User: The target is the CRISPR-associated endoribonuclease Cas2 from Dethiosulfovibrio salsuginis.

Target sequence: MIGMKSFYLVGYDIVSDKRRSKVASIMESFGYRVQYSLFECRLDRRDFGSMVKQLAPYVDKGQGDSIRIYRLCEACVSKAMYYGACPDPWERPEIII

Starting minibinder: MLKLIEANSDEDMAILTFEKENGDKLLVIAWKEGDSYELDIIAVNGKPVDGEVSYDLEDFKAIASKLGISADEVYKKVKEVFNR

Backbone model:
């Protein structure tokens, strides 16, 4: 039995183009890009830990890099509202303007 | 001796940054499971620790010893974070 998955919204602001490209590449393996630096992930504890571990070398706090991780309950996720050309990688029943 | 310099937590998970006396920084994830904790040392000075994530207690102690870190001090601080 795999562990219970949680929804994570992951955004980053990475100063270096090189580090930012690597961060994006790592995030592609854990979730779906929904904006340039914003990913939606569904991860169990093991995969979440692996993601943080892989990201750690590419976040330089001294240079002003940051990553924000929001762990959201499914009820909160189901209330998400979209406007414009928004991908919905989880095939939710509707998109509301 | 370890100093907890940063902590982000919810009811059952914490991401912790510790600083050793020599200035090295450790990134740790803690998961609360009832009255026990599952701990992962993720990185030292931003460099990932070798191996897979999700250590049991014996694996954590072995990794901590290898890195010159007191596992007991880490557990003590983790308990304080979840019981604030």
């Amino acid at each position: 039995m795999i562990g219970m998955k949680s929804f994570y919204l992951v955004g980053y602001d990475i100063v270096s183009d090189k580090r930012r490209s690597k961060v994006a590449s790592i995030m592609e393996s854990f979730g779906y890009r929904v904006q340039y630096s914003l990913f939606e992930c569904r991860l169990d504890r093991r995969d979440f830990g692996s993601m943080v571990k892989q990201l750690a070398p590419y976040v330089d706090k001294g240079q002003g890099d940051s990553i924000r991780i929001y762990r959201l309950c499914e009820a909160c996720v189901s209330k998400a509202m979209y406007y414009g050309a928004c991908p919905d990688p989880w095939e939710r029943p509707e998109i509301i303007i | 001796m370890l100093k907890l310099i940063e902590a982000n937590s919810d009811e059952d998970m914490a991401i912790l940054t510790f600083e050793k006396e020599n200035g090295d920084k450790l990134l740790v994830i803690a998961w609360k499971e009832g009255d026990s904790y599952e701990l992962d040392i993720i990185a030292v000075n931003g460099k990932p620790v070798d191996g897979e994530v999700s250590y049991d207690l014996e694996d954590f102690k072995a990794i901590a010893s290898k890195l010159g870190i007191s596992a007991d001090e880490v557990y003590k601080k983790v308990k304080e974070v979840f019981n604030r």

Advisor: All structures and outcomes here are computed, and none is confirmed by experiment.

User: What does S36R do to the binder?

Advisor: Computed binding holds level. Neither serine nor arginine at this fourth-strand position makes steady contact with the target, so the starting design remains the baseline.

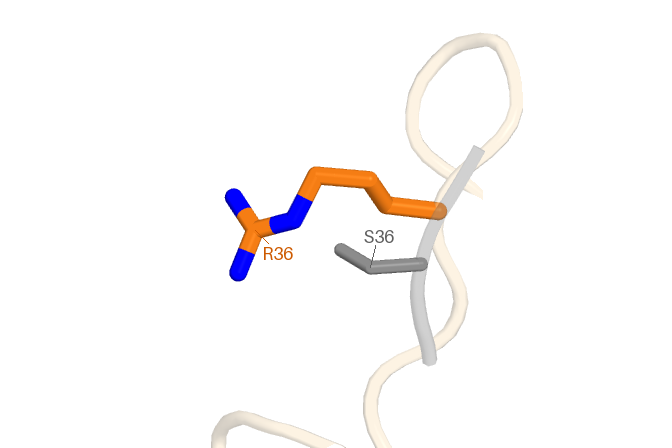
S36R, with the old side chain gray and the new one orange; target residues, blue in close-ups, are too distant to appear. Each close-up shows one of several predicted models, with close polar atoms joined by dashes; a bond that most other predictions lack is treated as absent in the text.

User: And D12E+W31R?

Advisor: Computed binding goes down, and the mutant has no reliable pose. In the baseline, loop residue Asp12 pairs with target Arg71, while third-strand Trp31 rests against target Arg45 and Phe48. Arginine may be repelled by that Arg45, though either mutation could be responsible.

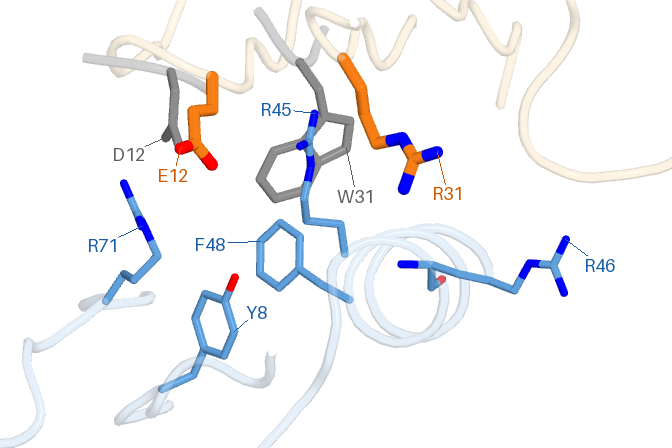
D12E+W31R with target Tyr8, Arg45, Arg46, Phe48 and Arg71.

User: What about M13I?

Advisor: Computed binding goes up sharply, making this the baseline. On the second strand, Met13 touches target Phe48, whereas Ile13 lies against target Arg71. A branched, less flexible side chain may suit the strand, but that exchange of contacts hardly explains so large a gain.

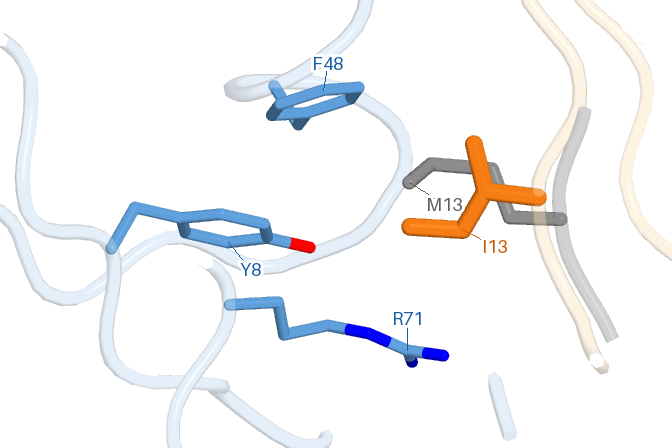
M13I with target Tyr8, Phe48 and Arg71.

User: How does E38M fare?

Advisor: It brings a steep fall in computed binding. Glu38, on the fourth strand, forms a salt bridge with target Arg45. Neutral methionine cannot replace it, and the model no longer places the binder confidently, suggesting that this charge pair is an anchor.

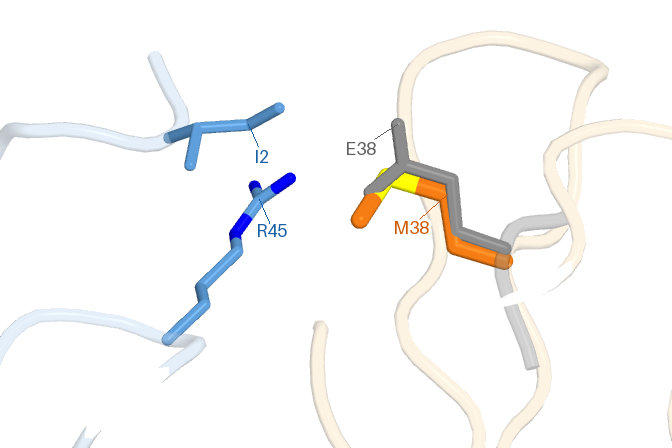
E38M with target Ile2 and Arg45.

User: What happens with W31F?

Advisor: Computed binding goes up, and Phe31 joins the baseline. Like tryptophan, it contacts target Arg45 and Phe48. The smaller ring may let the binder settle better, since its Glu11 now pairs with target Arg71 and its Ile13 reaches target Tyr8.

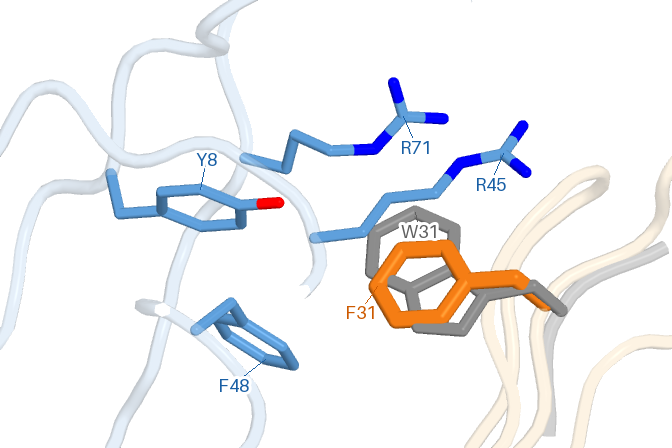
W31F with target Tyr8, Arg45, Phe48 and Arg71.

User: And I29V+F60I?

Advisor: This pair raises computed binding and is carried forward. On the third strand, Ile29 touches target Gly49 and Val52, while Val29 touches target Phe48 and Val52. Binder position 60, in a helix, has no steady target contact either way. Valine may fit better, but an indirect effect of Ile60 is also possible.

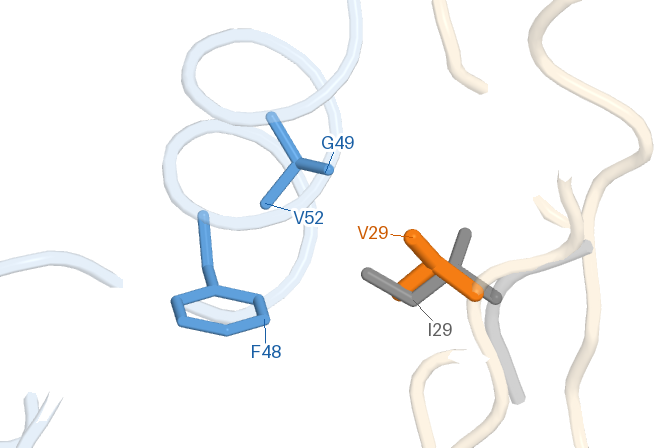
I29V with target Phe48, Gly49 and Val52.

User: What does F31G+V49A do?

Advisor: Computed binding drops heavily, and the pose becomes uncertain. Glycine removes the ring that covers target Arg45 and Phe48. The binder's loop residue Val49 hydrogen-bonds to target Lys53 through its backbone, which alanine retains, so the missing ring is the likelier cause.

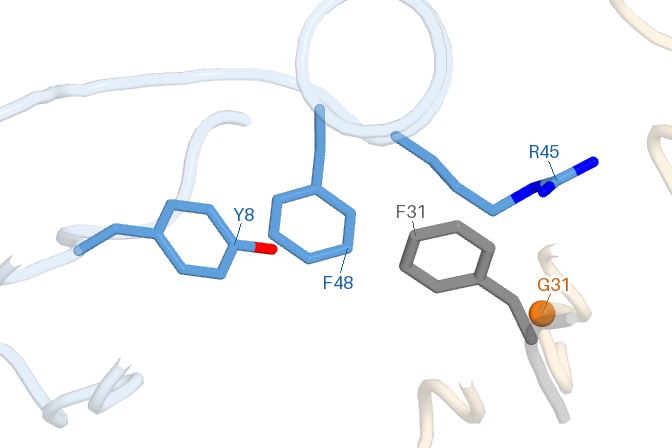
F31G with target Tyr8, Arg45 and Phe48.

User: How about D56K?

Advisor: There is no real change in computed binding, and the baseline stands. Neither residue at this loop position engages the target steadily. The salt bridge from binder Glu52 to target Arg46 disappears, apparently at little cost.

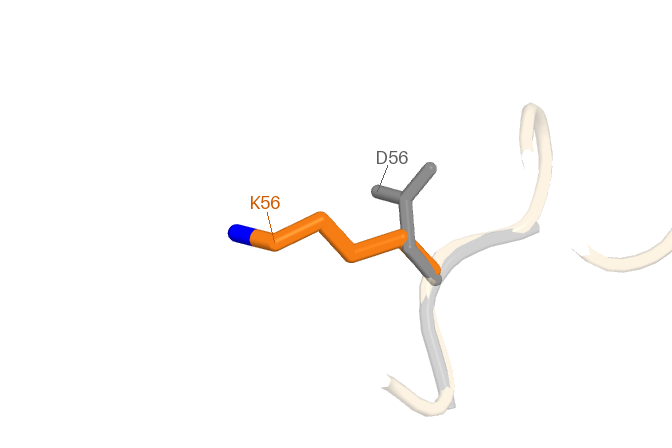
D56K, with no target residue near enough to draw.

User: And E6H+F31Y?

Advisor: Computed binding goes far down. On the first strand, His6 loses the salt bridge that Glu6 makes with target Lys61. Tyr31 still touches target Arg45 and hydrogen-bonds to its backbone, but leaves target Phe48. Either loss could outweigh the new bond.

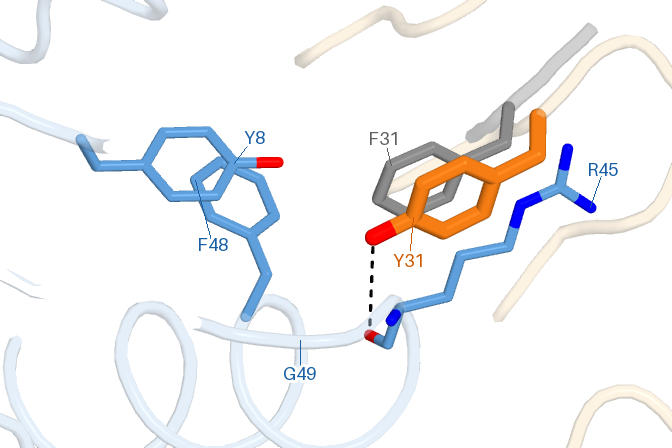
F31Y with target Tyr8, Arg45, Phe48 and Gly49.

User: What comes of V29L+E52F?

Advisor: A large decline in computed binding. Leu29 keeps target Phe48 but loses target Val52, and Phe52 gives up the loop's salt bridge to target Arg46. The binder's Ile15, Val53 and Tyr55 also lose contacts, although its Glu33 gains packing against target Arg45. Since the Arg46 bridge seems dispensable in D56K, disturbed packing is the more plausible explanation.

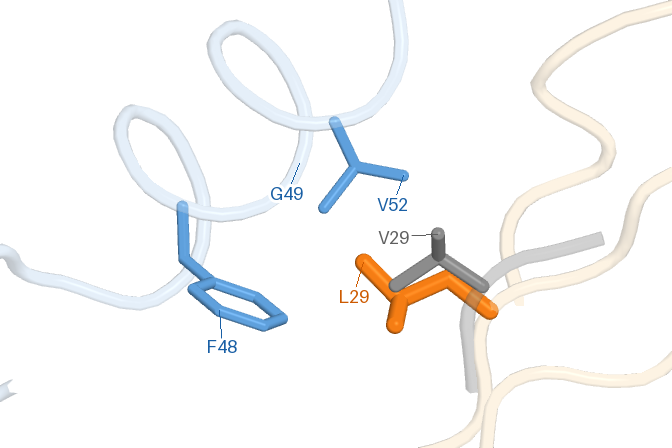
V29L with target Phe48, Gly49 and Val52.

User: What about I42D?

Advisor: Computed binding goes down by a wide margin. Ile42, on the fourth strand, lies against target Val52 and Lys53, while aspartate touches only the lysine, without a salt bridge. Binder Leu27 and Val29 gain contacts, but links to target Lys61 and Pro57 vanish, as does Val49's backbone bond to target Lys53. A charge in this nonpolar patch probably unsettles the fit.

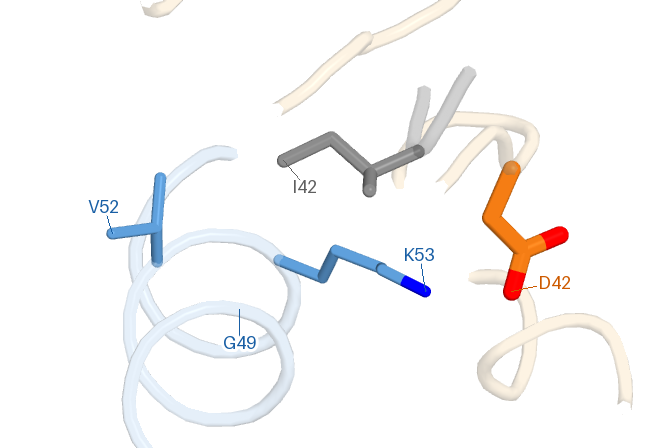
I42D with target Gly49, Val52 and Lys53.

User: And I13M+V53I?

Advisor: Computed binding stays about the same, so neither is kept. Met13 touches target Tyr8, Phe48 and Arg71, just as Ile13 now does. In the loop, Ile53 adds target Arg46 and Ser50 to valine's contacts with target Gly49 and Lys53. The mutations may offset each other, or isoleucine's advantage at 13 may depend on its surroundings.

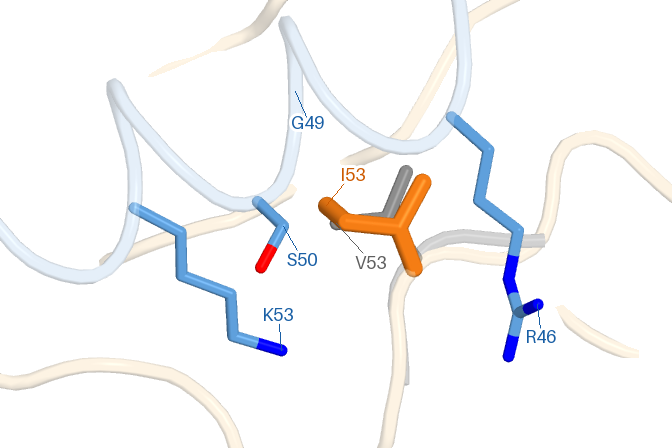
V53I with target Arg46, Gly49, Ser50 and Lys53.

User: How does I15Q fare?

Advisor: Computed binding falls a long way. From the second strand, Ile15 nestles against target Phe48 and Val52, whereas glutamine only grazes the valine. Its polar amide seems a poor match for this greasy surface.

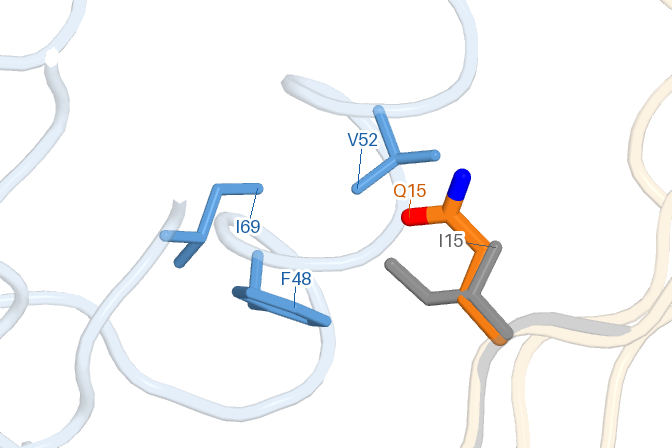
I15Q with target Phe48, Val52 and Ile69.

User: What does E11Q do?

Advisor: It leaves computed binding essentially unchanged and is not adopted. This loop position loses its salt bridge to target Arg71, perhaps harmlessly because binder Asp10 and Asp12 can pair with the same arginine.

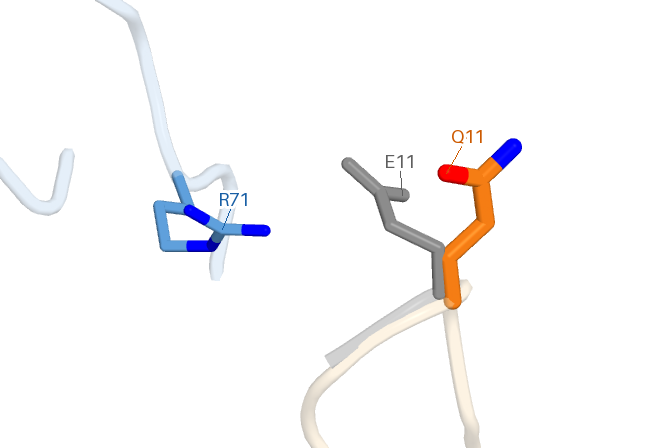
E11Q with target Arg71.

User: And V49Q?

Advisor: Computed binding is steady, as is the baseline. Gln49 keeps valine's hydrogen bond to target Lys53. That bond uses the binder's backbone, which probably explains the tolerance.

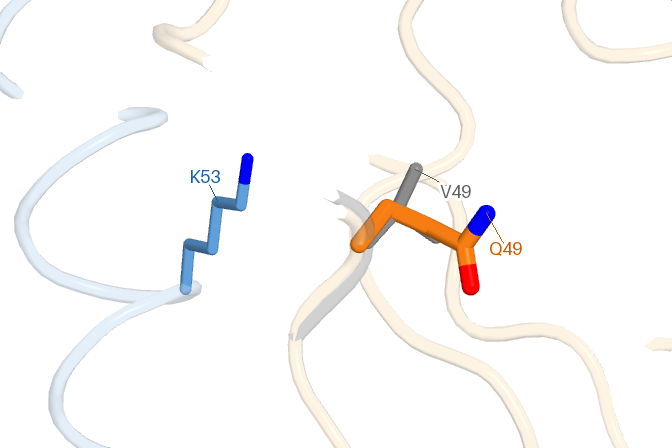
V49Q with target Lys53.

User: What happens with F31W+Y55I?

Advisor: Computed binding goes down steeply. Trp31 keeps target Arg45 but trades target Phe48 for Gly49. In the loop, Tyr55 leans on target Arg45 and hydrogen-bonds to its backbone, and Ile55 does neither. Tryptophan already trails phenylalanine in the single mutant, so the cost cannot be assigned to Ile55 alone.

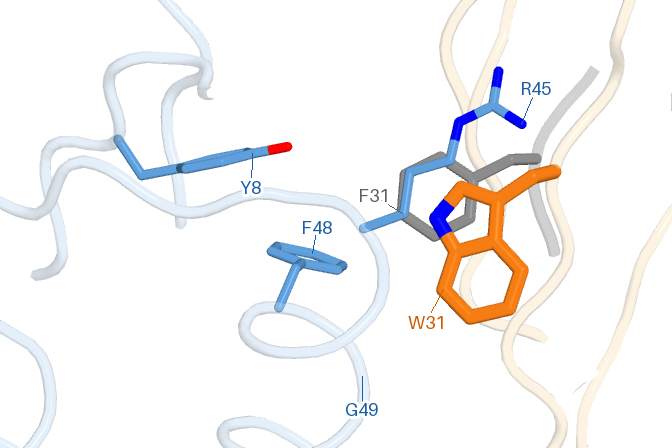
F31W with target Tyr8, Arg45, Phe48 and Gly49.

User: How about E11D+I42V?

Advisor: Up goes computed binding, and the mutant becomes the baseline. Asp11 lacks glutamate's bridge to target Arg71. Val42 keeps target Lys53 but releases target Val52, while binder Val29 gains target Gly49. A smaller, still nonpolar residue at 42 may allow closer seating, though neither mutation is tested alone.

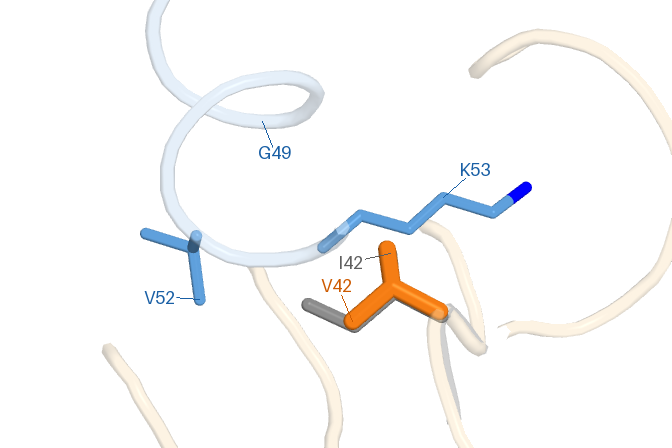
I42V with target Gly49, Val52 and Lys53.

User: Which design is best overall?

Advisor: That one, carrying E11D+M13I+I29V+W31F+I42V+F60I. Its computed binding is far above the start's, and its interface is confidently predicted.

Final sequence: MLKLIEANSDDDIAILTFEKENGDKLLVVAFKEGDSYELDIVAVNGKPVDGEVSYDLEDIKAIASKLGISADEVYKKVKEVFNR

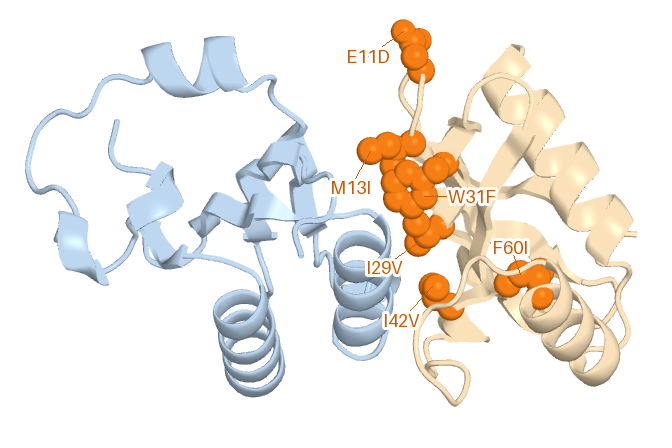
The final complex, with the target pale blue, the binder pale orange and side chains that differ from the start as orange spheres.

User: What does this target want from a binder?

Advisor: The predictions favor a nonpolar strand surface against the target helix bearing Phe48, Gly49, Val52 and Lys53. The binder supplies branched side chains at Ile13, Ile15, Val29 and Val42, plus a plain aromatic ring at Phe31.

Around that core, they favor acids facing the target's positive charges, with the clearest evidence for binder Glu38 against target Arg45. Binder Glu33 and Tyr55 also hold that arginine, Glu6 meets target Lys61, and Asp10 and Asp12 meet target Arg71. The binder's backbone at 49 and 51 hydrogen-bonds to target Lys53, while its positions 11, 36, 49 and 56 tolerate the side-chain changes tried.

The predictions argue against glutamine at binder position 15, aspartate at 42, losing the acid at 38 and tryptophan at 31. Other replacements of Phe31, leucine at 29, and removal of Glu6 or Tyr55 also look risky, though that evidence comes only from double mutants.